# Antibody Fv against a cytochrome b5 heme-binding domain-containing protein

Target: MASPRKVSFQELSKHASKDDLWLAIDGNVYDMTQYLSGHPGGLAMLKQAGKDATSNFKLVSAHCTVTKYIEDVLDRRFVGELNKEH

Starting Fv, numbered sequentially along each chain: VH: QVQLQQSGPGLVKPSQTLSLTCGISGDSITSSFITWNWLRQSPSRGLEWLGRTFYNSKWKNDYAVSMKSRITINPDTSRNQFSLQLNSVTPEDTAVYYCARSRLLDFLSPSLPFDVWGRGTLVTVSS VL: QSVLTQPPSASGTPGQRVTISCSGSSSNIGADFVNWYQQVPGKPPKLLIYYDDQRPSGVSDRFSGSKSGTSASLAISGLQSEDEADYYCEAFDTSLLEAVFGGGTKLTVL

Predicted starting complex, target first:
Amino acid sequence: MASPRKVSFQELSKHASKDDLWLAIDGNVYDMTQYLSGHPGGLAMLKQAGKDATSNFKLVSAHCTVTKYIEDVLDRRFVGELNKEH
Amino acid sequence: QVQLQQSGPGLVKPSQTLSLTCGISGDSITSSFITWNWLRQSPSRGLEWLGRTFYNSKWKNDYAVSMKSRITINPDTSRNQFSLQLNSVTPEDTAVYYCARSRLLDFLSPSLPFDVWGRGTLVTVSS
Amino acid sequence: QSVLTQPPSASGTPGQRVTISCSGSSSNIGADFVNWYQQVPGKPPKLLIYYDDQRPSGVSDRFSGSKSGTSASLAISGLQSEDEADYYCEAFDTSLLEAVFGGGTKLTVL
């Protein structure tokens, strides 16, 4: 079984548009492009495009609950683990 | 301070089109994190969500599966209002119709609570 | 037939605690948040509880929500005559991709 892909901050930052949108949440990188087009929070996701959105995610979610639906949304869109560097 | 003002006829004949309008004050129809919804309530079916419109770089619509063939919801940015058209009505479409604002309160959740409601419009479908 | 199941009625006396149940499935209550609405006769519904247990500004702390598995519960402590209303639960259904409601519970304060 292969290890998860490691994604540098530089690689993450290349995916910062409405047509190519990645986010990092809790050390994991997700391709949220398709979710953006169908979700009323898509503009908020665009502000975080190509960035570590962990703080903003926790700030918006009042009690930081990740429901089973959201877990499935993220799992299906997983790209790799964020490898934070300078 | 957000208020929704509903208007439209209260009596519609079978097979005709039900048309309602919802005016928005204290908010913009293009506001981020907001969707604009139509619901209805009847004694036999209770509360039912019919559909919504919202702005996300362009206008999007979502409709209840049972309504998709007959429903249209249109935004009107110049008047800051949105409309409901329901085609080919039958007496089973008799209900109080509500417009409602729903607001995104969780970054990724598909659940947007309906936090502002219009007063409701009784629409009777009868010959 | 509503997608979520609520008892059609509930009752209590002033000062008592009353609970109203809402039963769903793994595609709705078991998958995502539950919201609750109060509807006083002649008025539109009003948001009472959102995201299982959160109160909007202006809602009394006598109202609380909880969820376990595929069921949710609204609790009203210190029951007052003004609590006499219909109460509806609502959730997003992941199979239908729509908001779904309970049939409502008519609360009578004796």
């Amino acid at each position: 079984m292969a290890s998860p892909r490691k994604v540098s901050f530089q690689e993450l930052s290349k995916h910062a548009s409405k047509d190519d949108l990645w986010l990092a949440i809790d050390g994991n990188v997700y391709d949220m492009t398709q979710y953006l087009s169908g979700h009323p929070g898509g503009l908020a996701m665009l502000k975080q495009a190509g960035k570590d959105a962990t703080s903003n995610f926790k700030l918006v979610s009042a009690h930081c609950t990740v429901t089973k639906y959201i877990e499935d949304v993220l799992d299906r869109r997983f790209v790799g683990e964020l490898n934070k560097e300078h | 301070q957000v208020q929704l003002q509903q208007s439209g006829p209260g009596l519609v004949k079978p097979s005709q089109t039900l048309s309602l309008t919802c005016g928005i004050s204290g908010d913009s129809i293009t506001s981020s994190f907001i969707t604009w919804n139509w619901l209805r309530q009847s004694p036999s079916r209770g509360l039912e969500w019919l559909g919504r419109t919202f702005y996300n770089s362009k206008w999007k619509n979502d409709y209840a599966v049972s309504m998709k063939s007959r429903i249209t919801i249109n935004p009107d940015t110049s008047r800051n209002q949105f409309s409901l058209q329901l085609n080919s009505v039958t007496p089973e479409d008799t209900a109080v119709y509500y417009c409602a604002r729903s607001r995104l309160l969780d970054f990724l959740s598909p659940s947007l609570p309906f936090d502002v409601w219009g007063r409701g419009t009784l629409v009777t479908v009868s010959s | 037939q509503s997608v979520l199941t609520q008892p059609p009625s509930a009752s209590g006396t002033p000062g008592q605690r009353v609970t109203i149940s809402c039963s769903g499935s793994s595609s709705n209550i078991g998958a995502d948040f539950v919201n609750w609405y109060q509807q006083v006769p002649g008025k539109p519904p009003k948001l009472l509880i959102y995201y299982d247990d959160q109160r909007p500004s202006g809602v009394s702390d006598r109202f609380s929500g909880s969820k376990s598995g595929t069921s949710a519960s609204l609790a009203i402590s210190g029951l007052q005559s003004e609590d006499e209303a219909d109460y509806y639960c609502e959730a997003f259904d992941t199979s239908l991709l729509e908001a779904v409601f309970g049939g409502g519970t008519k609360l009578t304060v004796l």

All structures and binding effects described here were predicted by computation, not measured.

## CDR-H3 and the VL loops

Step 1 combined VH P110D with VL T94L and was predicted to be severely damaging. Both original residues had rested against target Y69, and the variant could not be placed reliably. A charge may have suited that aromatic ring poorly, or the loop may have needed proline's rigidity.

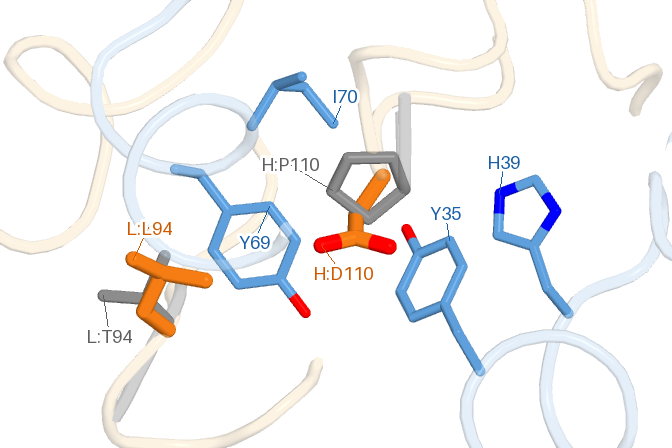
VH P110D and VL T94L overlaid on the parent pose near target Y35, H39, Y69 and I70, with old side chains gray, new ones orange and target residues blue. Throughout, dashed lines are the polar contacts of just the one model drawn; only those that persist from model to model count as bonds in the text.

In step 2, VH F107V with VL D32E was also predicted to be very damaging, leaving no dependable pose. VH F107 had lain against target A44, M45, F57 and V60, while VL D32 had hydrogen-bonded to target T67. Valine was perhaps too short for that hydrophobic patch.

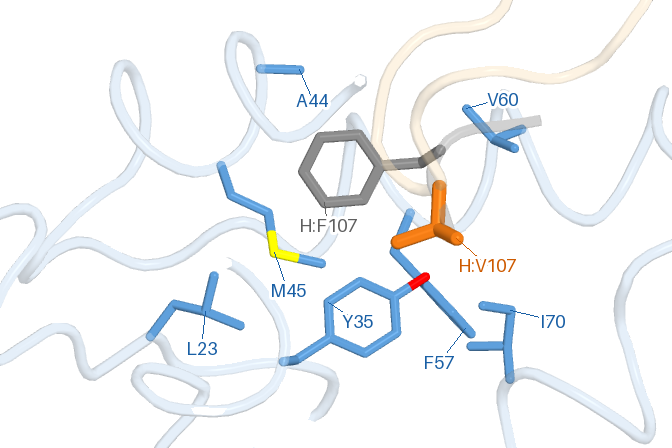
VH F107V beside target A44, M45, F57 and V60.

Step 3 paired VH K60L with VH L108F, a damaging prediction with an uncertain pose. VH K60 had hydrogen-bonded to the backbone of target S37, which a leucine side chain cannot do. VH L108 had occupied a pocket of target Y35, M45, F57, I70 and L74, with a backbone hydrogen bond to Y35. Either substitution could have been responsible.

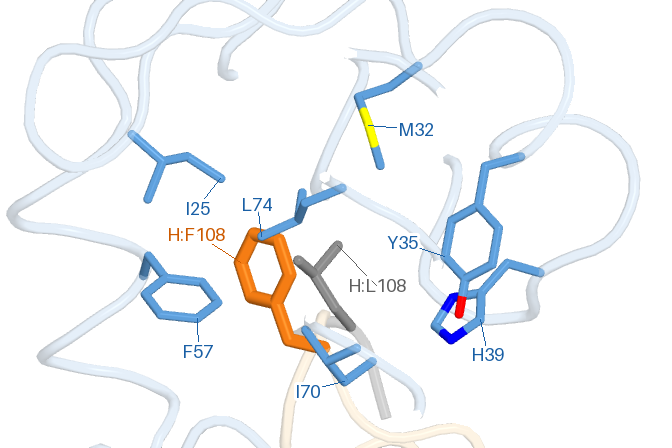
VH L108F overlaid on the parent pose among target Y35, F57, I70 and L74.

VL A31V and VL F92Y, in step 4, were predicted to be tolerated, without net gain, and were not kept. The valine retained alanine's backbone bond to target Y69 and touched K68, but lost the bonds to T67 and K68. VL D32 gained contact with target Y69, possibly compensating. Neither residue at VL 92 engaged the target steadily.

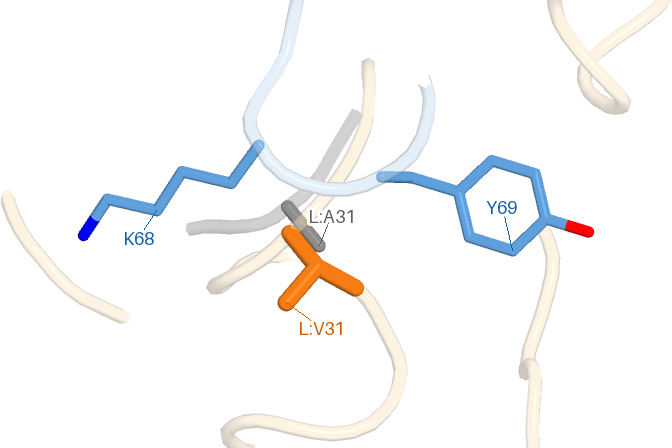
VL A31V beside target K68 and Y69.

For step 5, VH L108P with VH P110R, the prediction was heavily damaging, and no trustworthy pose emerged. Proline lacks a backbone NH and leucine's reach, so it probably compromised the pocket around target Y35 and F57. Arginine replaced the compact ring against target Y69 with a flexible, charged chain.

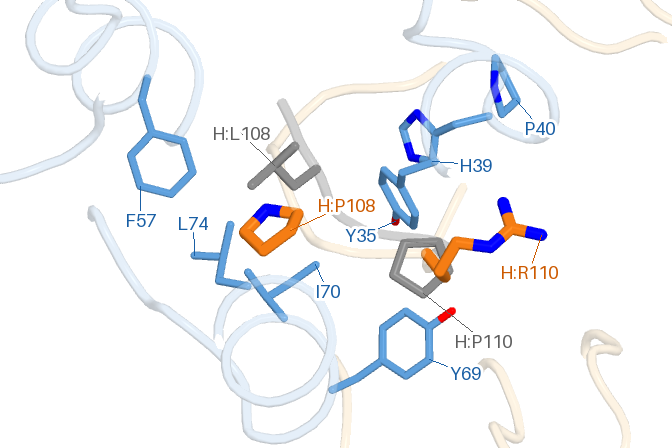
VH L108P and P110R overlaid on the parent pose near target Y35, F57, Y69 and I70.

## Around target P40, K47 and F57

Step 6 introduced VH S32D and VH F54Y, which were predicted to be advantageous and entered the parent sequence. Where serine had only grazed target L43, aspartate formed a salt bridge with K47, a plausible source of the gain. Tyrosine preserved the contact with target P40, which VH R52 now joined. VH N56 exchanged its hydrogen bonds to target L36 and H39 for contact with L43.

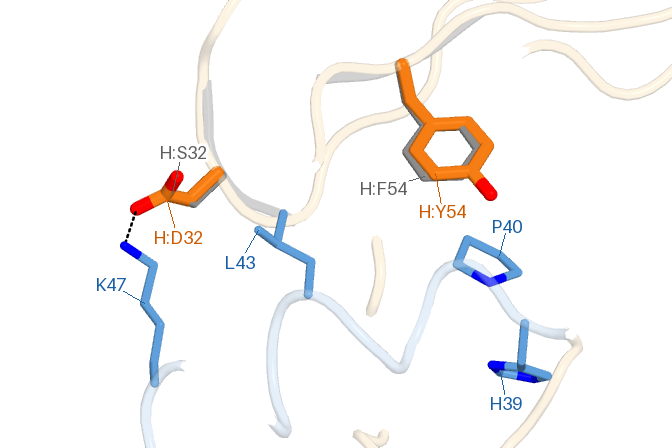
VH S32D and F54Y near target H39, P40, L43 and K47, with the old binder overlaid on the new pose.

VH F107K with VH L108M, in step 7, was predicted to be strongly damaging, and the binder's position became unreliable. The original pair had covered target A44, M45, N56, F57, I70 and L74. Burying lysine's charge on this largely nonpolar surface was probably costly, though methionine's effect was not isolated.

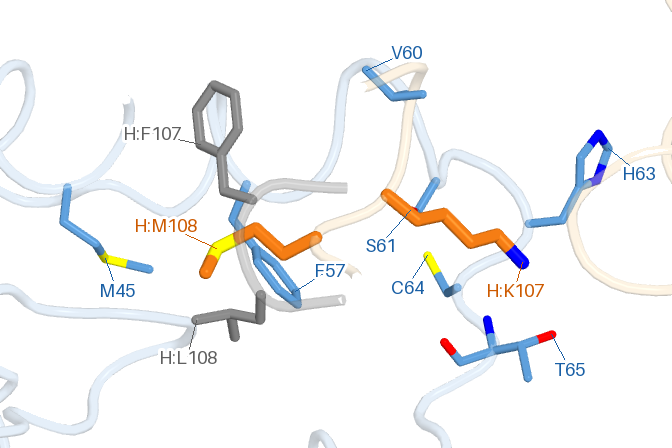
VH F107K and L108M overlaid on the parent pose near target M45, F57, V60 and H63.

Step 8, VH L104F with VL F33L, was predicted to be damaging. The larger VH residue still touched only target G41, while the smaller VL residue kept target T67 and traded T65 for C64. The salt bridge from VH D32 and a backbone bond from VL A31 to target K68 disappeared, suggesting a disturbance beyond the substituted positions.

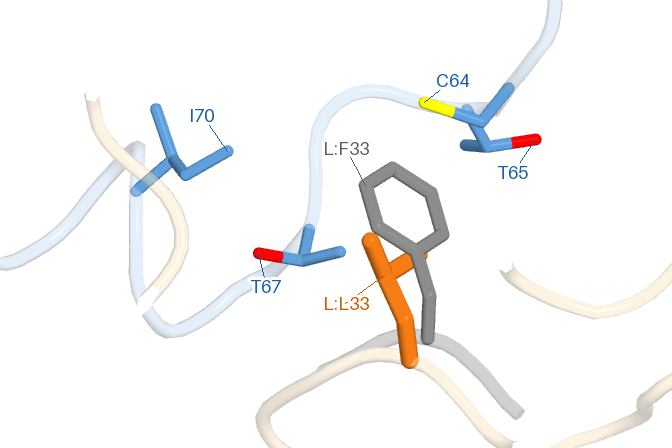
VL F33L beside target C64, T65 and T67.

An advantageous prediction followed VH F107M and VL Q54G in step 9, and both joined the parent sequence. Methionine kept phenylalanine's contacts with target A44 and F57, exchanged N56 for M45 and Q48, and added backbone hydrogen bonds to H39 and F57. A long, flexible, uncharged chain may have settled better here than a rigid ring. Glycine gave up only a glancing contact with target H63, but its contribution remained unseparated.

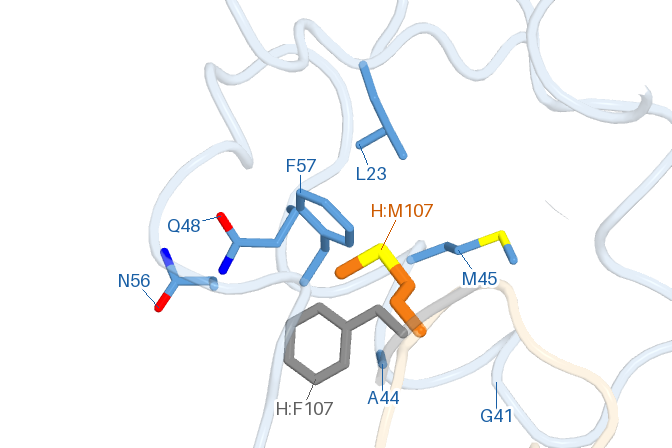
VH F107M among target A44, M45, Q48, N56 and F57.

## The VH loops from target K18 to L74

In step 10, VH N56S with VH D106E was predicted to be damaging. Serine retained asparagine's hydrogen bond to the backbone of target L43 but no longer nestled against that residue. Glutamate lost aspartate's salt bridge to target K58 and lay against L59 and I70 instead, apparently a poorer setting for a charge.

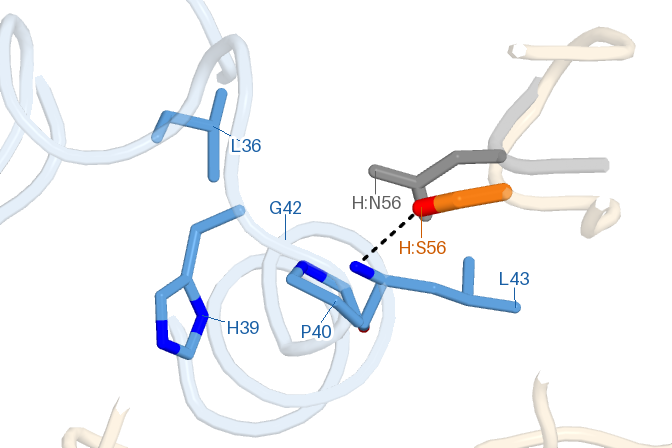
VH N56S near target H39, P40 and L43.

Step 11 brought together VH N56I, L104Y and P110V and was predicted to be highly damaging. Isoleucine, lacking a polar side chain, lost the bond to target L43 and merely brushed H39, P40 and G42. Tyrosine kept target G41 and swapped L59 for H39, while valine stayed on Y69. The pose shifted, and the salt bridge to target K47 was lost.

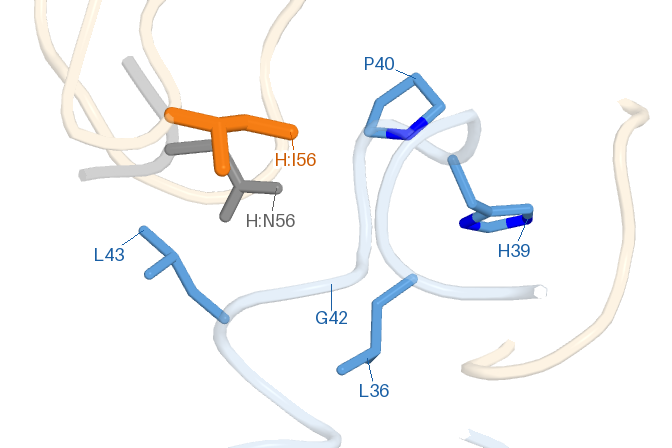
VH N56I near target H39, P40, G42 and L43.

The substitutions of step 12, VH F33V, Y55Q and S57V, were predicted to be advantageous and were adopted into the parent sequence. VH 33 gave up its contacts with target L43, A44 and K47, but the previously unengaged VH 55 now met L43. VH 57 went from skimming target L46 to resting on K18. VH N56 left target L43 and recovered its bonds to L36 and H39, and VH L108 regained side-chain contact with Y35. Removing the ring may have let the loops settle more closely.

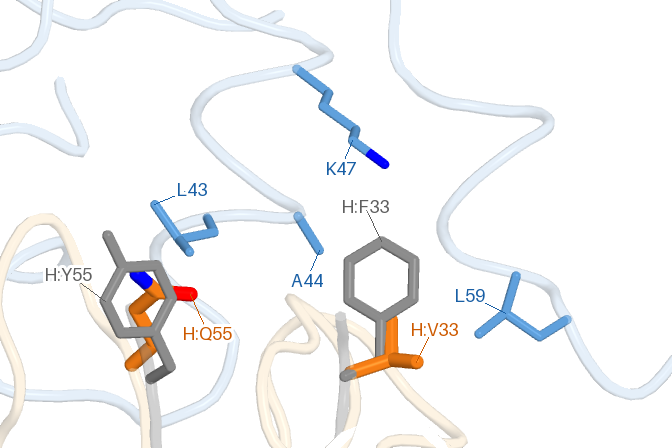
VH F33V and Y55Q near target L43, A44 and K47.

Step 13 tried VH V57L with VH L108F, which were predicted to be tolerated but brought no gain and were dropped. Leucine stayed on target K18. Phenylalanine kept the existing pocket contacts and also reached target L23, I25, M32 and M45. The pocket thus seemed able to hold a ring, pointing to VH K60L or the different background as the problem in step 3.

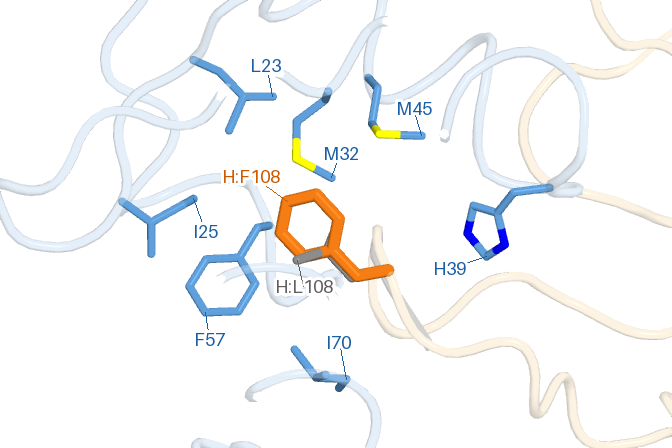
VH L108F among target L23, I25, M32, M45, F57 and I70.

VH D32A with VH Y54N, in step 14, was predicted to be very damaging. Aspartate had touched target L43 and paired with K47, and tyrosine had covered H39 and P40. Neither replacement held a steady contact, and the Fv adopted a different pose, suggesting that the charge, the ring or both had anchored it.

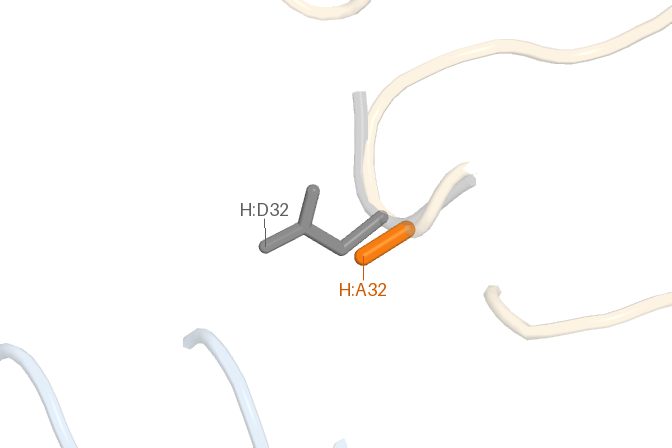
VH D32A with the old binder overlaid on the new pose and no target residue near enough to draw.

In step 15, the prediction for VH L108A with VL G30S was severely damaging. Alanine lost leucine's hold on target Y35, F57, I70 and L74 and only grazed M45, while serine lost glycine's faint contact with K68. The pose moved, and VH M107, VL F33 and VL Y50 lost contacts too, probably because the pocket had been emptied.

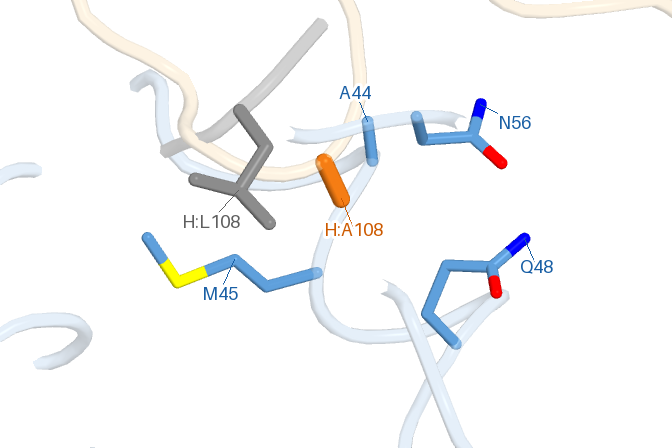
VH L108A near target A44, M45, Q48 and N56, with the old binder overlaid on the new pose.

## The complete interface

The best design came from step 12 and carried VH S32D, F33V, F54Y, Y55Q, S57V and F107M, plus VL Q54G. It was predicted to be far better than the start, with moderate confidence in its interface.

Final Fv: VH: QVQLQQSGPGLVKPSQTLSLTCGISGDSITSDVITWNWLRQSPSRGLEWLGRTYQNVKWKNDYAVSMKSRITINPDTSRNQFSLQLNSVTPEDTAVYYCARSRLLDMLSPSLPFDVWGRGTLVTVSS VL: QSVLTQPPSASGTPGQRVTISCSGSSSNIGADFVNWYQQVPGKPPKLLIYYDDGRPSGVSDRFSGSKSGTSASLAISGLQSEDEADYYCEAFDTSLLEAVFGGGTKLTVL

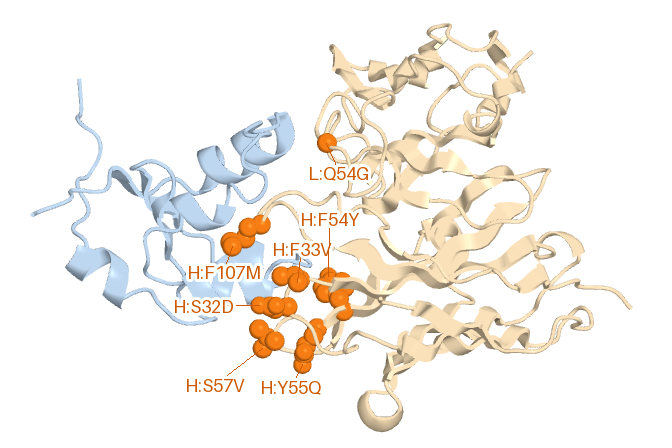
The final complex, with the target pale blue, the binder pale orange and substituted side chains as orange spheres.

The predictions favored a hydrophobic CDR-H3 core: methionine at VH 107 against target A44, M45 and F57, leucine or phenylalanine at VH 108 in the Y35, F57, I70 and L74 pocket, and proline at VH 110 on Y69. Around it, they favored aspartate at VH 32 for target K47, an aromatic ring at VH 54 over P40, and asparagine at VH 56 and lysine at VH 60 for the target backbone at L36, S37 and H39. VL A31, D32 and F33 held the stretch from target H63 to Y69.

Although substitutions were never tested singly, the predictions argued against charges at VH 107 or 110, small residues at VH 107 or 108, proline or methionine at VH 108, aromatic rings at VH 104, and removing the polar partners of the target's backbone and lysines.